Tuning a nanobody against an ABM domain-containing protein from Vibrio nereis

Target sequence: MVEMSSGLIKLKKGSEQAVANWKEVMSSRSDEVHDSMCAEEVHIESWFEIEVNGDTYLQWYMSADSIDKAVEIFHQSTKPIDKFHLEFLNEVAEEGVIVAKPIMNFIQ

Starting nanobody (VHH): QVQLQESGGGLVQAGGSLRLSCAASGSSEVPDLMGWYRQAPGKQRELLASISKGGITYYADSVKDRFTISRDNAKNTVYLQINSLKPEDTAVYYCNSRDYEEWVITDEYWGQGTQVTVSS

This is the structural model for those sequences.
Amino acid sequence: MVEMSSGLIKLKKGSEQAVANWKEVMSSRSDEVHDSMCAEEVHIESWFEIEVNGDTYLQWYMSADSIDKAVEIFHQSTKPIDKFHLEFLNEVAEEGVIVAKPIMNFIQ
Amino acid sequence: QVQLQESGGGLVQAGGSLRLSCAASGSSEVPDLMGWYRQAPGKQRELLASISKGGITYYADSVKDRFTISRDNAKNTVYLQINSLKPEDTAVYYCNSRDYEEWVITDEYWGQGTQVTVSS
């Protein structure tokens, strides 16, 4: 049984360098990212950048055994990569999140 | 506006026990995550234990056999039972609460701290 989640995080103006650093850190420490995903039972984690009406957002897509559990594990994690990721998101997020409602999920 | 009040600290002999309490007030909603941290002089603040709204617990390896975290959601209170205390446990103990929405923290609050002193 697999759940999915997607949503938008509006970026503060001037976040370009923080986003660039985050992309570099996550890519260079991909072994740690995969270990974190295993602990969260996340199977797919994708990040996108999208512009809407002059505002820039980060978009996530997650596929996991349980999205609620994955979120809970992430916020309780002491892994250095997860602390970095959480600090980054809190630094760049302007105000809250916009969460998509799951509608259909087709997995081969 | 959430306020956190710690209690239960004090002076105790090595091998003794204390029960720390942290009451959250100022909101009718139970925080998503509550935790206990400590900071000894000259050291960085370290996470000891945390407990989610649903009762899921985490313990740092250094304390997991001696410390127990619990929460009473009806009272908006979290507890830390700290047993078999050692002089190395001497520190200021802080309560923390966090609310989050998915991957982002929306609110975070800290208590003022309670001193725990363990004598040899």

The site combined helix and strand surfaces. The binder's CDR1 and CDR2 lay against target E72, H75, Q76 and T78, while CDR3 reached a largely hydrophobic patch including target W60, M62, F74, L86 and V97. Numbering is sequential along each chain, not an antibody scheme. Changes always name binder residues, and their contact partners are the target's.

All structures and binding effects here are computed predictions, not measurements. Each variant was built on the best design so far, the incumbent, and compared with it.

1. V104I. In CDR3, V104 rested on target A93 and V97. This variant's predicted binding was on par with the starting design's, so the change was dropped. Isoleucine touched I9, G96 and V97 but left A93, apparently trading one contact for others without a net gain.

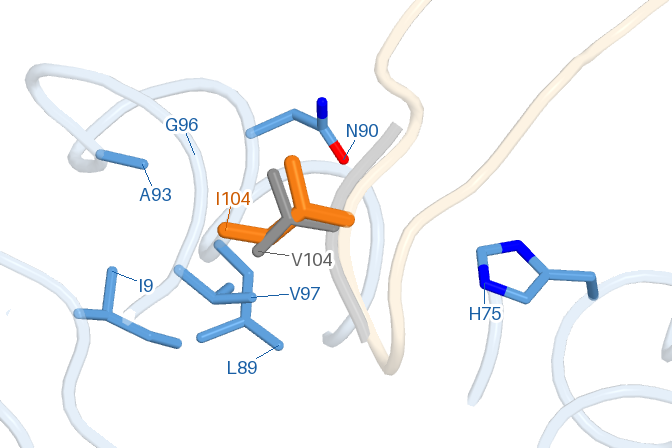
V104I near target I9, A93, G96 and V97, with the old side chain gray, the new one orange and target residues blue. Only one of the repeated predictions is pictured each time, with dashes for its possible hydrogen bonds; only those that persist from model to model count as bonds in the text.

2. S50A+S52T+Y100G. In CDR2, S50 hydrogen-bonded to target Q76 and S52 to E72, while Y100 in CDR3 lay against V71 and H75. With these changes, the binder likely ranked far below the incumbent. No reliable pose emerged, so there were no new contacts to read. Replacing a packed ring with flexible glycine was a plausible cause, though not an isolated one.

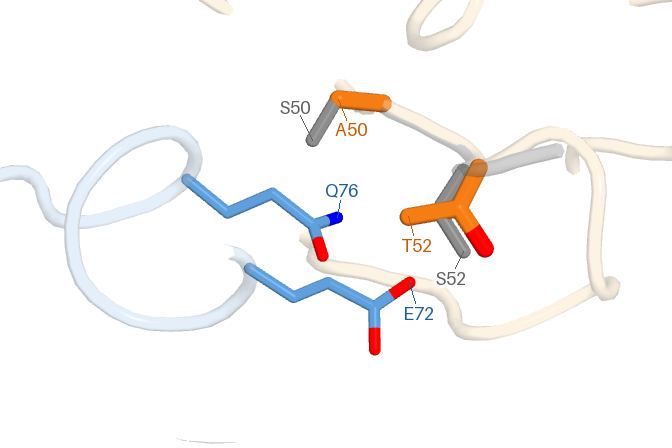
S52T and S50A with target E72 and Q76, the variant laid onto the earlier design's pose.

3. Y58K+Y100R+I105F. Y58 in CDR2 touched target T78, and Y100 touched V71 and H75. I105 in CDR3 lay against L86 and N90, with a backbone hydrogen bond to N90. The set made predicted binding far worse, and again the model found no trustworthy pose. Charge at 100 or bulk at 105 may have suited those surfaces poorly.

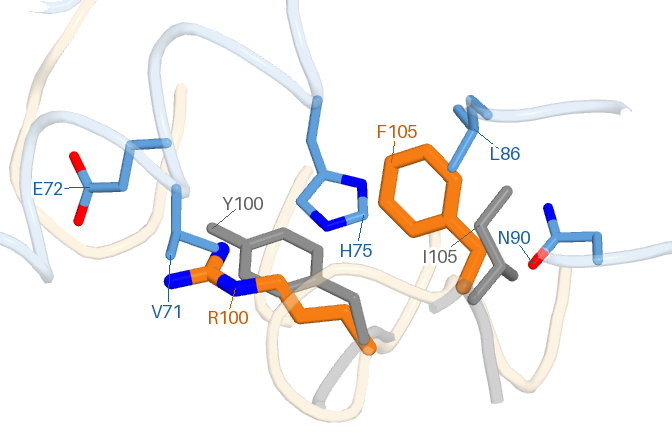
I105F and Y100R with target V71, E72, H75, L86 and N90.

4. Y100F+E102M+W103F. Y100 touched target V71 and H75, E102 lay on W60 and V99, and W103 sat among W60, M62, A70, V71 and F74. After these changes the binder was predicted to bind more tightly, and it became the incumbent. F100 added E72, while M102 met W60, I67 and V71 and kept the backbone hydrogen bond to H75. F103 contacted W47, W60, M62, F74 and L89 and gained a backbone bond to N90. Elsewhere, binder G54 gained a backbone bond to E72 and V104 lost A93. Removing a charge from greasy surroundings and seating a smaller ring may both have helped.

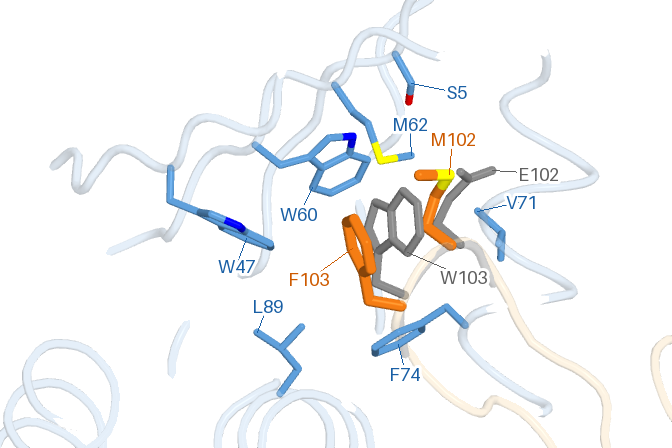
W103F and E102M with target W47, W60, M62, V71, F74 and L89.

5. V104I. In the new incumbent, V104 touched only target V97. The variant's modeled binding was stronger, and the change was kept. I104 reached L89, N90, G96 and V97. The same change had been neutral in variant 1, so the altered neighboring residues probably positioned the loop to use the extra carbon.

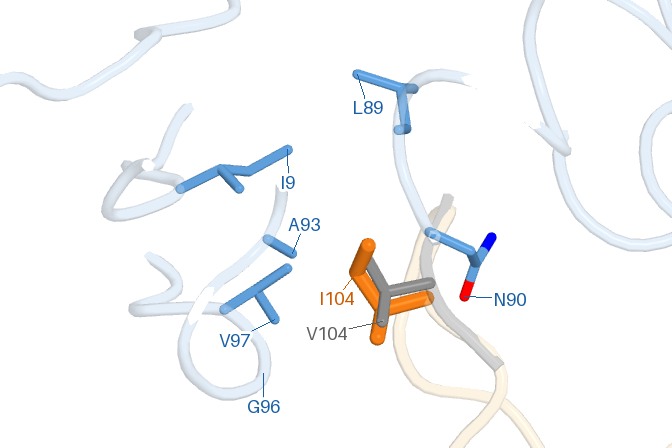
V104I with target L89, N90, G96 and V97.

6. E101Q. In CDR3, E101 lay across target V97 and V99. With glutamine, the binder likely ranked alongside the incumbent, which stayed. Q101 touched the same valines, suggesting that side-chain shape mattered more here than charge.

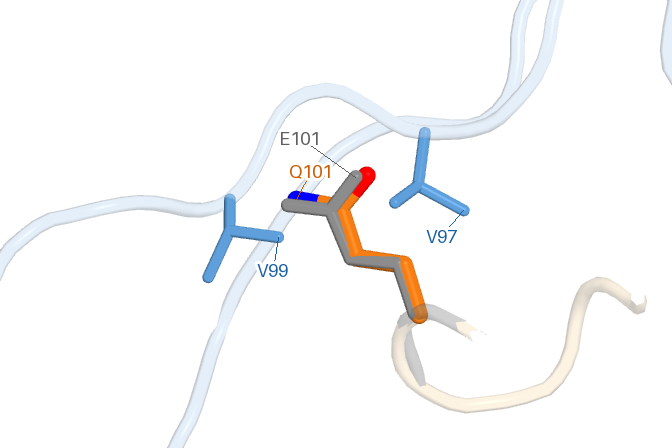
E101Q with target V97 and V99.

7. Y58F+R98K+F103Y. Y58 touched target T78, R98 in CDR3 grazed H75 and L86, and F103 occupied the pocket around W60 and F74. These changes made no real difference to predicted binding and were not kept. F58 and Y103 preserved their predecessors' contacts, K98 had no steady partner, and binder I105 lost its packing against N90. The pocket seemed able to accommodate a hydroxyl on the ring.

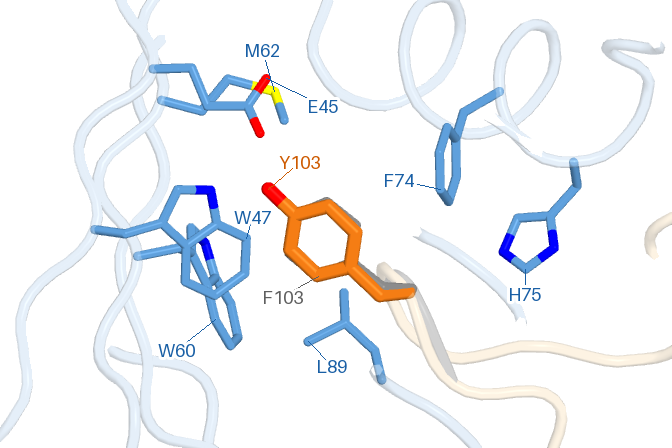
F103Y with target W47, W60, M62, F74 and L89.

8. S50G+Y58K+I104L. S50 hydrogen-bonded to target Q76, Y58 touched T78, and I104 lay against L89, N90, G96 and V97. The resulting binder was expected to bind about as tightly as the incumbent, which remained. G50 only brushed Q76, K58 shifted onto Q76, and L104 kept isoleucine's partners while adding A93. Either the S50 bond and Y58 ring were dispensable, or leucine offset their loss.

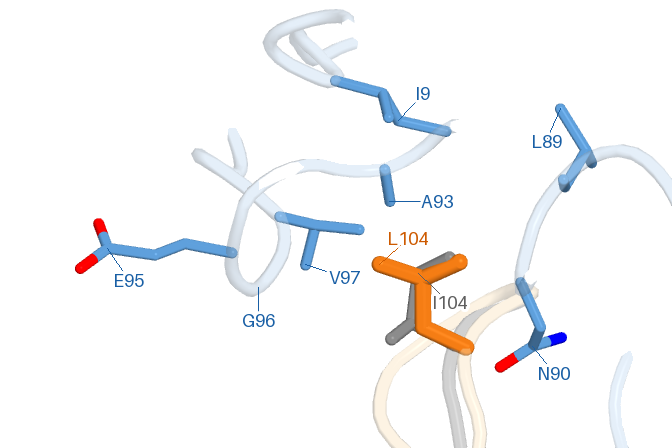
I104L with target L89, N90, A93, G96 and V97.

9. E101T+M102E+F103W. E101 touched target V97 and V99, M102 touched W60, I67 and V71, and F103 sat in its pocket. This variant's computed binding was weaker than the incumbent's. T101 lost V99, and E102 exchanged I67 and V71 for V99. W103 picked up V71 but lacked W47, L89 and the backbone bond to N90. Restoring the starting residues at 102 and 103 plausibly undid the fit from variant 4, although E101T may have contributed.

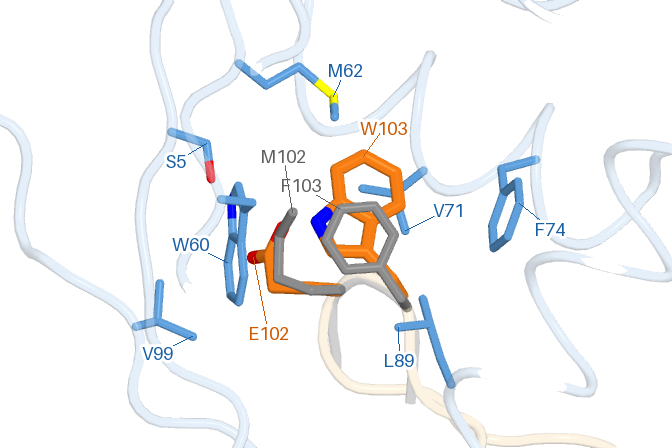
F103W and M102E with target W60, M62, V71, F74, L89 and V99.

10. I56L+Y58G+I105E. I56 in CDR2 lay against target K69, I73 and Q76, Y58 against T78, and I105 against L86 and N90. With these changes, the binder likely ranked below the incumbent. L56 lost K69, G58 barely reached Q76, and E105 retained only the backbone bond to N90. Binder F103 and I104 also lost their contacts with N90. Lost packing, including a charged residue replacing the partner of L86, was a reasonable explanation.

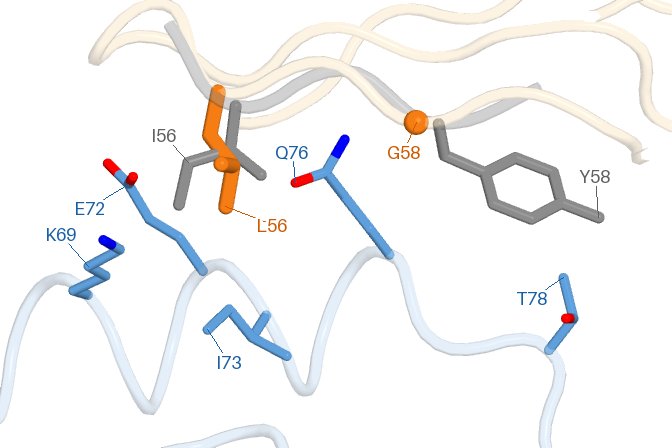
I56L and Y58G with target K69, I73, Q76 and T78.

11. S52N. S52 both touched and hydrogen-bonded to target E72. This single change made predicted binding worse. N52 kept a hydrogen bond but lost the packing, while binder G54 lost its backbone bond to E72 and I56 came off K69 and I73. New contacts from binder L47 to T78 and Y58 to Q76 did not make up for it. The longer side chain probably nudged CDR2 out of position.

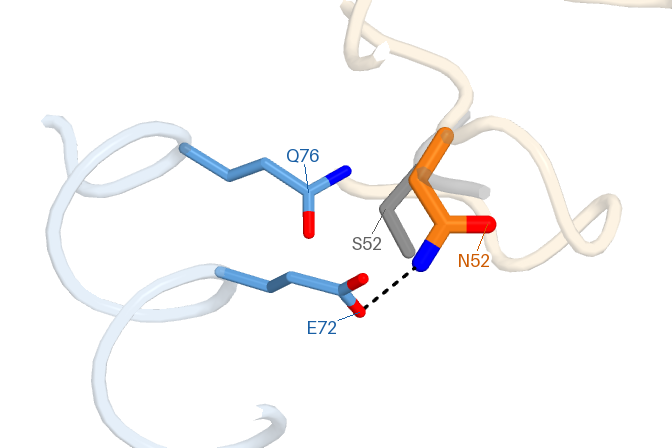
S52N with target E72 and Q76.

12. S52H+R98N+M102N. S52 engaged target E72, R98 skimmed H75 and L86, and M102 touched W60, I67 and V71. Following these changes, the binder was predicted to bind far less tightly. H52 still engaged E72, but the G54 backbone bond disappeared again. N98 had no lasting contact, and N102 kept W60 and its backbone bond to H75 while losing I67 and V71. A disturbed CDR2 and a short polar residue at 102 may have compounded each other.

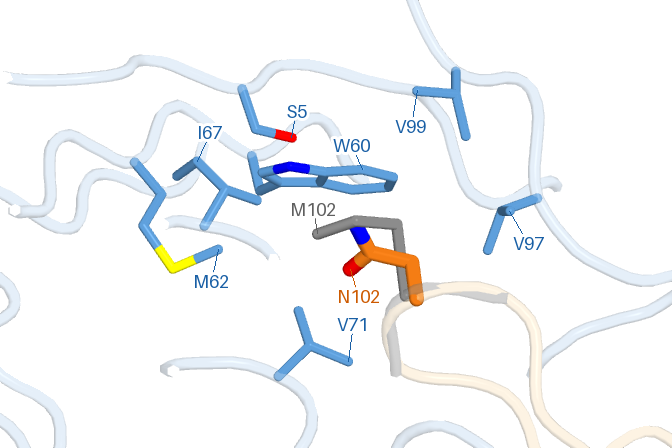
M102N with target W60, M62, I67 and V71.

13. F103H. F103 contacted target W47, W60, M62, F74 and L89. The histidine variant's modeled binding was weaker than the incumbent's. H103 kept M62, F74, L89 and the backbone bond to N90, but lost both tryptophans. A smaller, more polar ring apparently filled this hydrophobic pocket less well.

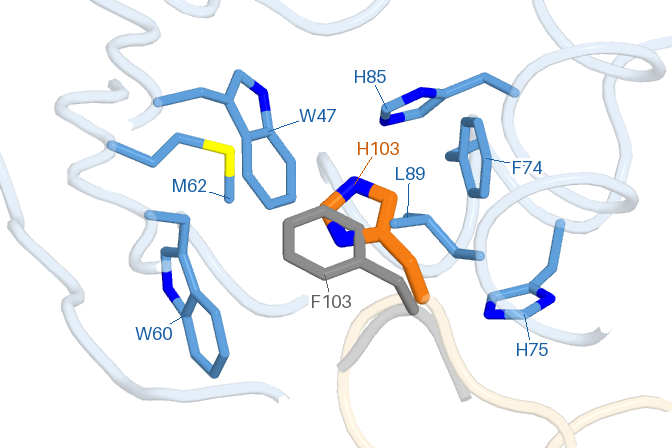
F103H with target W47, W60, M62, F74 and L89.

14. K53H+I56S+M102H. K53 in CDR2 grazed target E72, I56 touched K69, I73 and Q76, and M102 touched W60, I67 and V71. With this set, the binder likely ranked below the incumbent. H53 had no steady contact, S56 kept only the backbone bond to Q76, and binder G54 lost its bond to E72. H102 gained a hydrogen bond to target S5 but gave up I67. The new polar contact probably could not repay the lost packing.

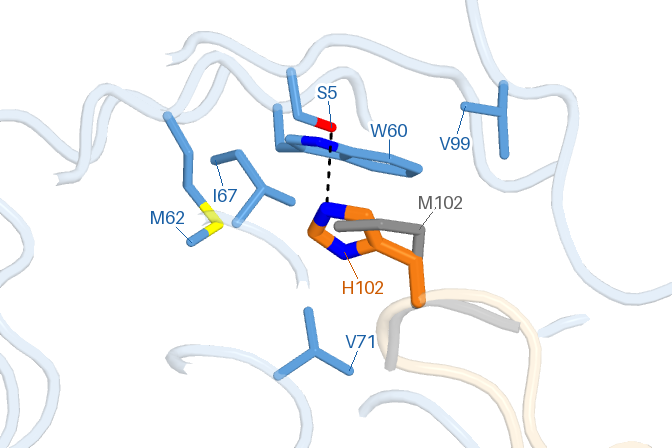
M102H with target S5, W60, I67 and V71.

15. G54N+T57Y+Y58L. In CDR2, G54 made a backbone bond to target E72, T57 skirted Q76, and Y58 touched T78. These changes left predicted binding about the same and were not kept. N54 lay against E72 and hydrogen-bonded to it, Y57 and L58 only brushed Q76, and binder F103 lost M62. Gains and losses may simply have cancelled.

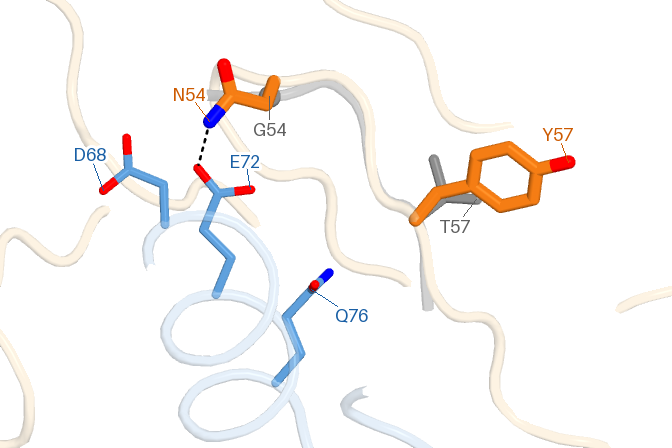
G54N and T57Y with target D68, E72 and Q76.

16. D32S+S52T+G54S. D32 in CDR1 had no steady target contact, while S52 and the G54 backbone hydrogen-bonded to target E72. After these changes the binder was expected to bind more tightly, and it became the incumbent. T52 kept its hold on E72 and also touched Q76, as did binder Y58. S54 added a side-chain bond to E72 alongside the backbone one, and S32 still had no steady partner. Small hydroxyl side chains plausibly suited the carboxylate, though no change was tested alone. S52T had also appeared in variant 2, making its companions there the likelier cause of that predicted loss.

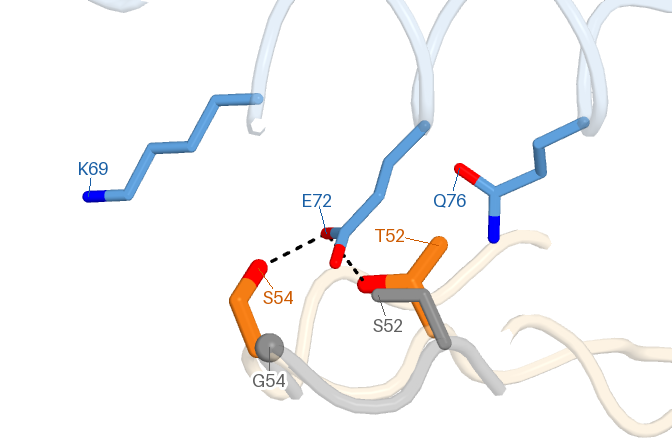
S52T and G54S with target K69, E72 and Q76.

17. S54N. S54 bonded to target E72 through both backbone and side chain. This variant's predicted binding was on par with the incumbent's, so serine stayed. N54 kept those bonds, packed against E72 and added a bond to D68, but binder T52 lost Q76. The extra reach apparently brought no net benefit.

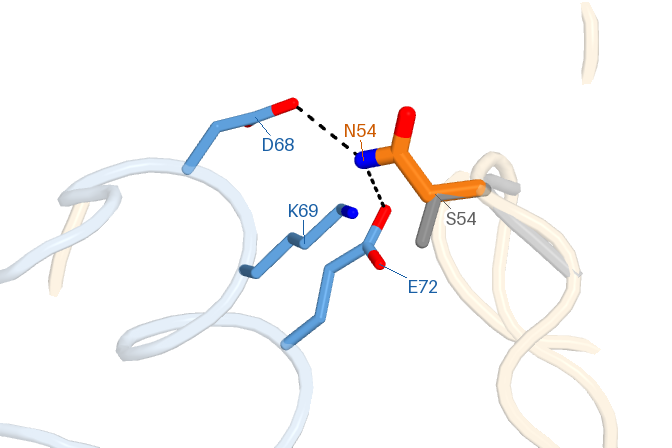
S54N with target D68, K69 and E72.

The best design overall was variant 16, carrying D32S+S52T+G54S+Y100F+E102M+W103F+V104I. Its predicted binding was far better than the start's, and its interface was modeled with confidence.

Final sequence: QVQLQESGGGLVQAGGSLRLSCAASGSSEVPSLMGWYRQAPGKQRELLASITKSGITYYADSVKDRFTISRDNAKNTVYLQINSLKPEDTAVYYCNSRDFEMFIITDEYWGQGTQVTVSS

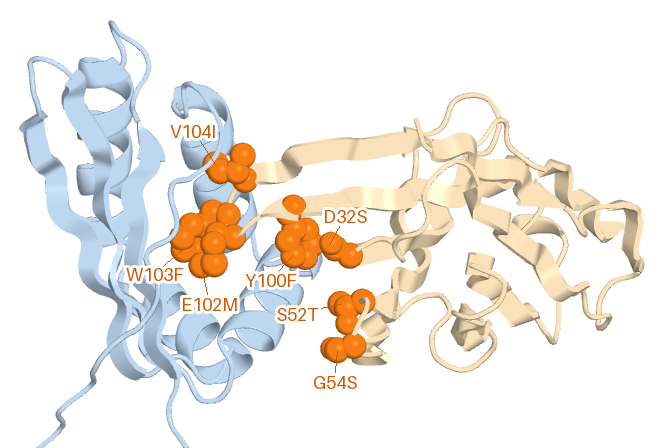
The final complex, with the target pale blue, the binder pale orange and side chains that differ from the start as orange spheres.

For this target, the predictions favored a hydrophobic CDR3. That meant phenylalanine at 103 in the pocket of target W47, W60, M62, F74 and L89, with tyrosine apparently tolerated. It also meant methionine at 102 against W60, I67 and V71, and an aromatic ring at 100 against V71 and H75. With those in place, isoleucine beat valine at 104, and leucine looked acceptable. I105 covered target L86 and N90, while 101 accepted glutamate or glutamine.

In CDR2, the predictions favored a small hydroxyl residue at 52 and serine or asparagine at 54, both facing target E72, with isoleucine at 56 against K69 and I73. Position 58 was comparatively permissive.

The clearest things to avoid were asparagine at 52 and histidine at 103, each predicted to weaken binding on its own. Histidine at 52, polar residues at 102, tryptophan at 103, and replacements for the ring at 100 or the isoleucines at 56 and 105 also fared poorly, but were only tested alongside other changes.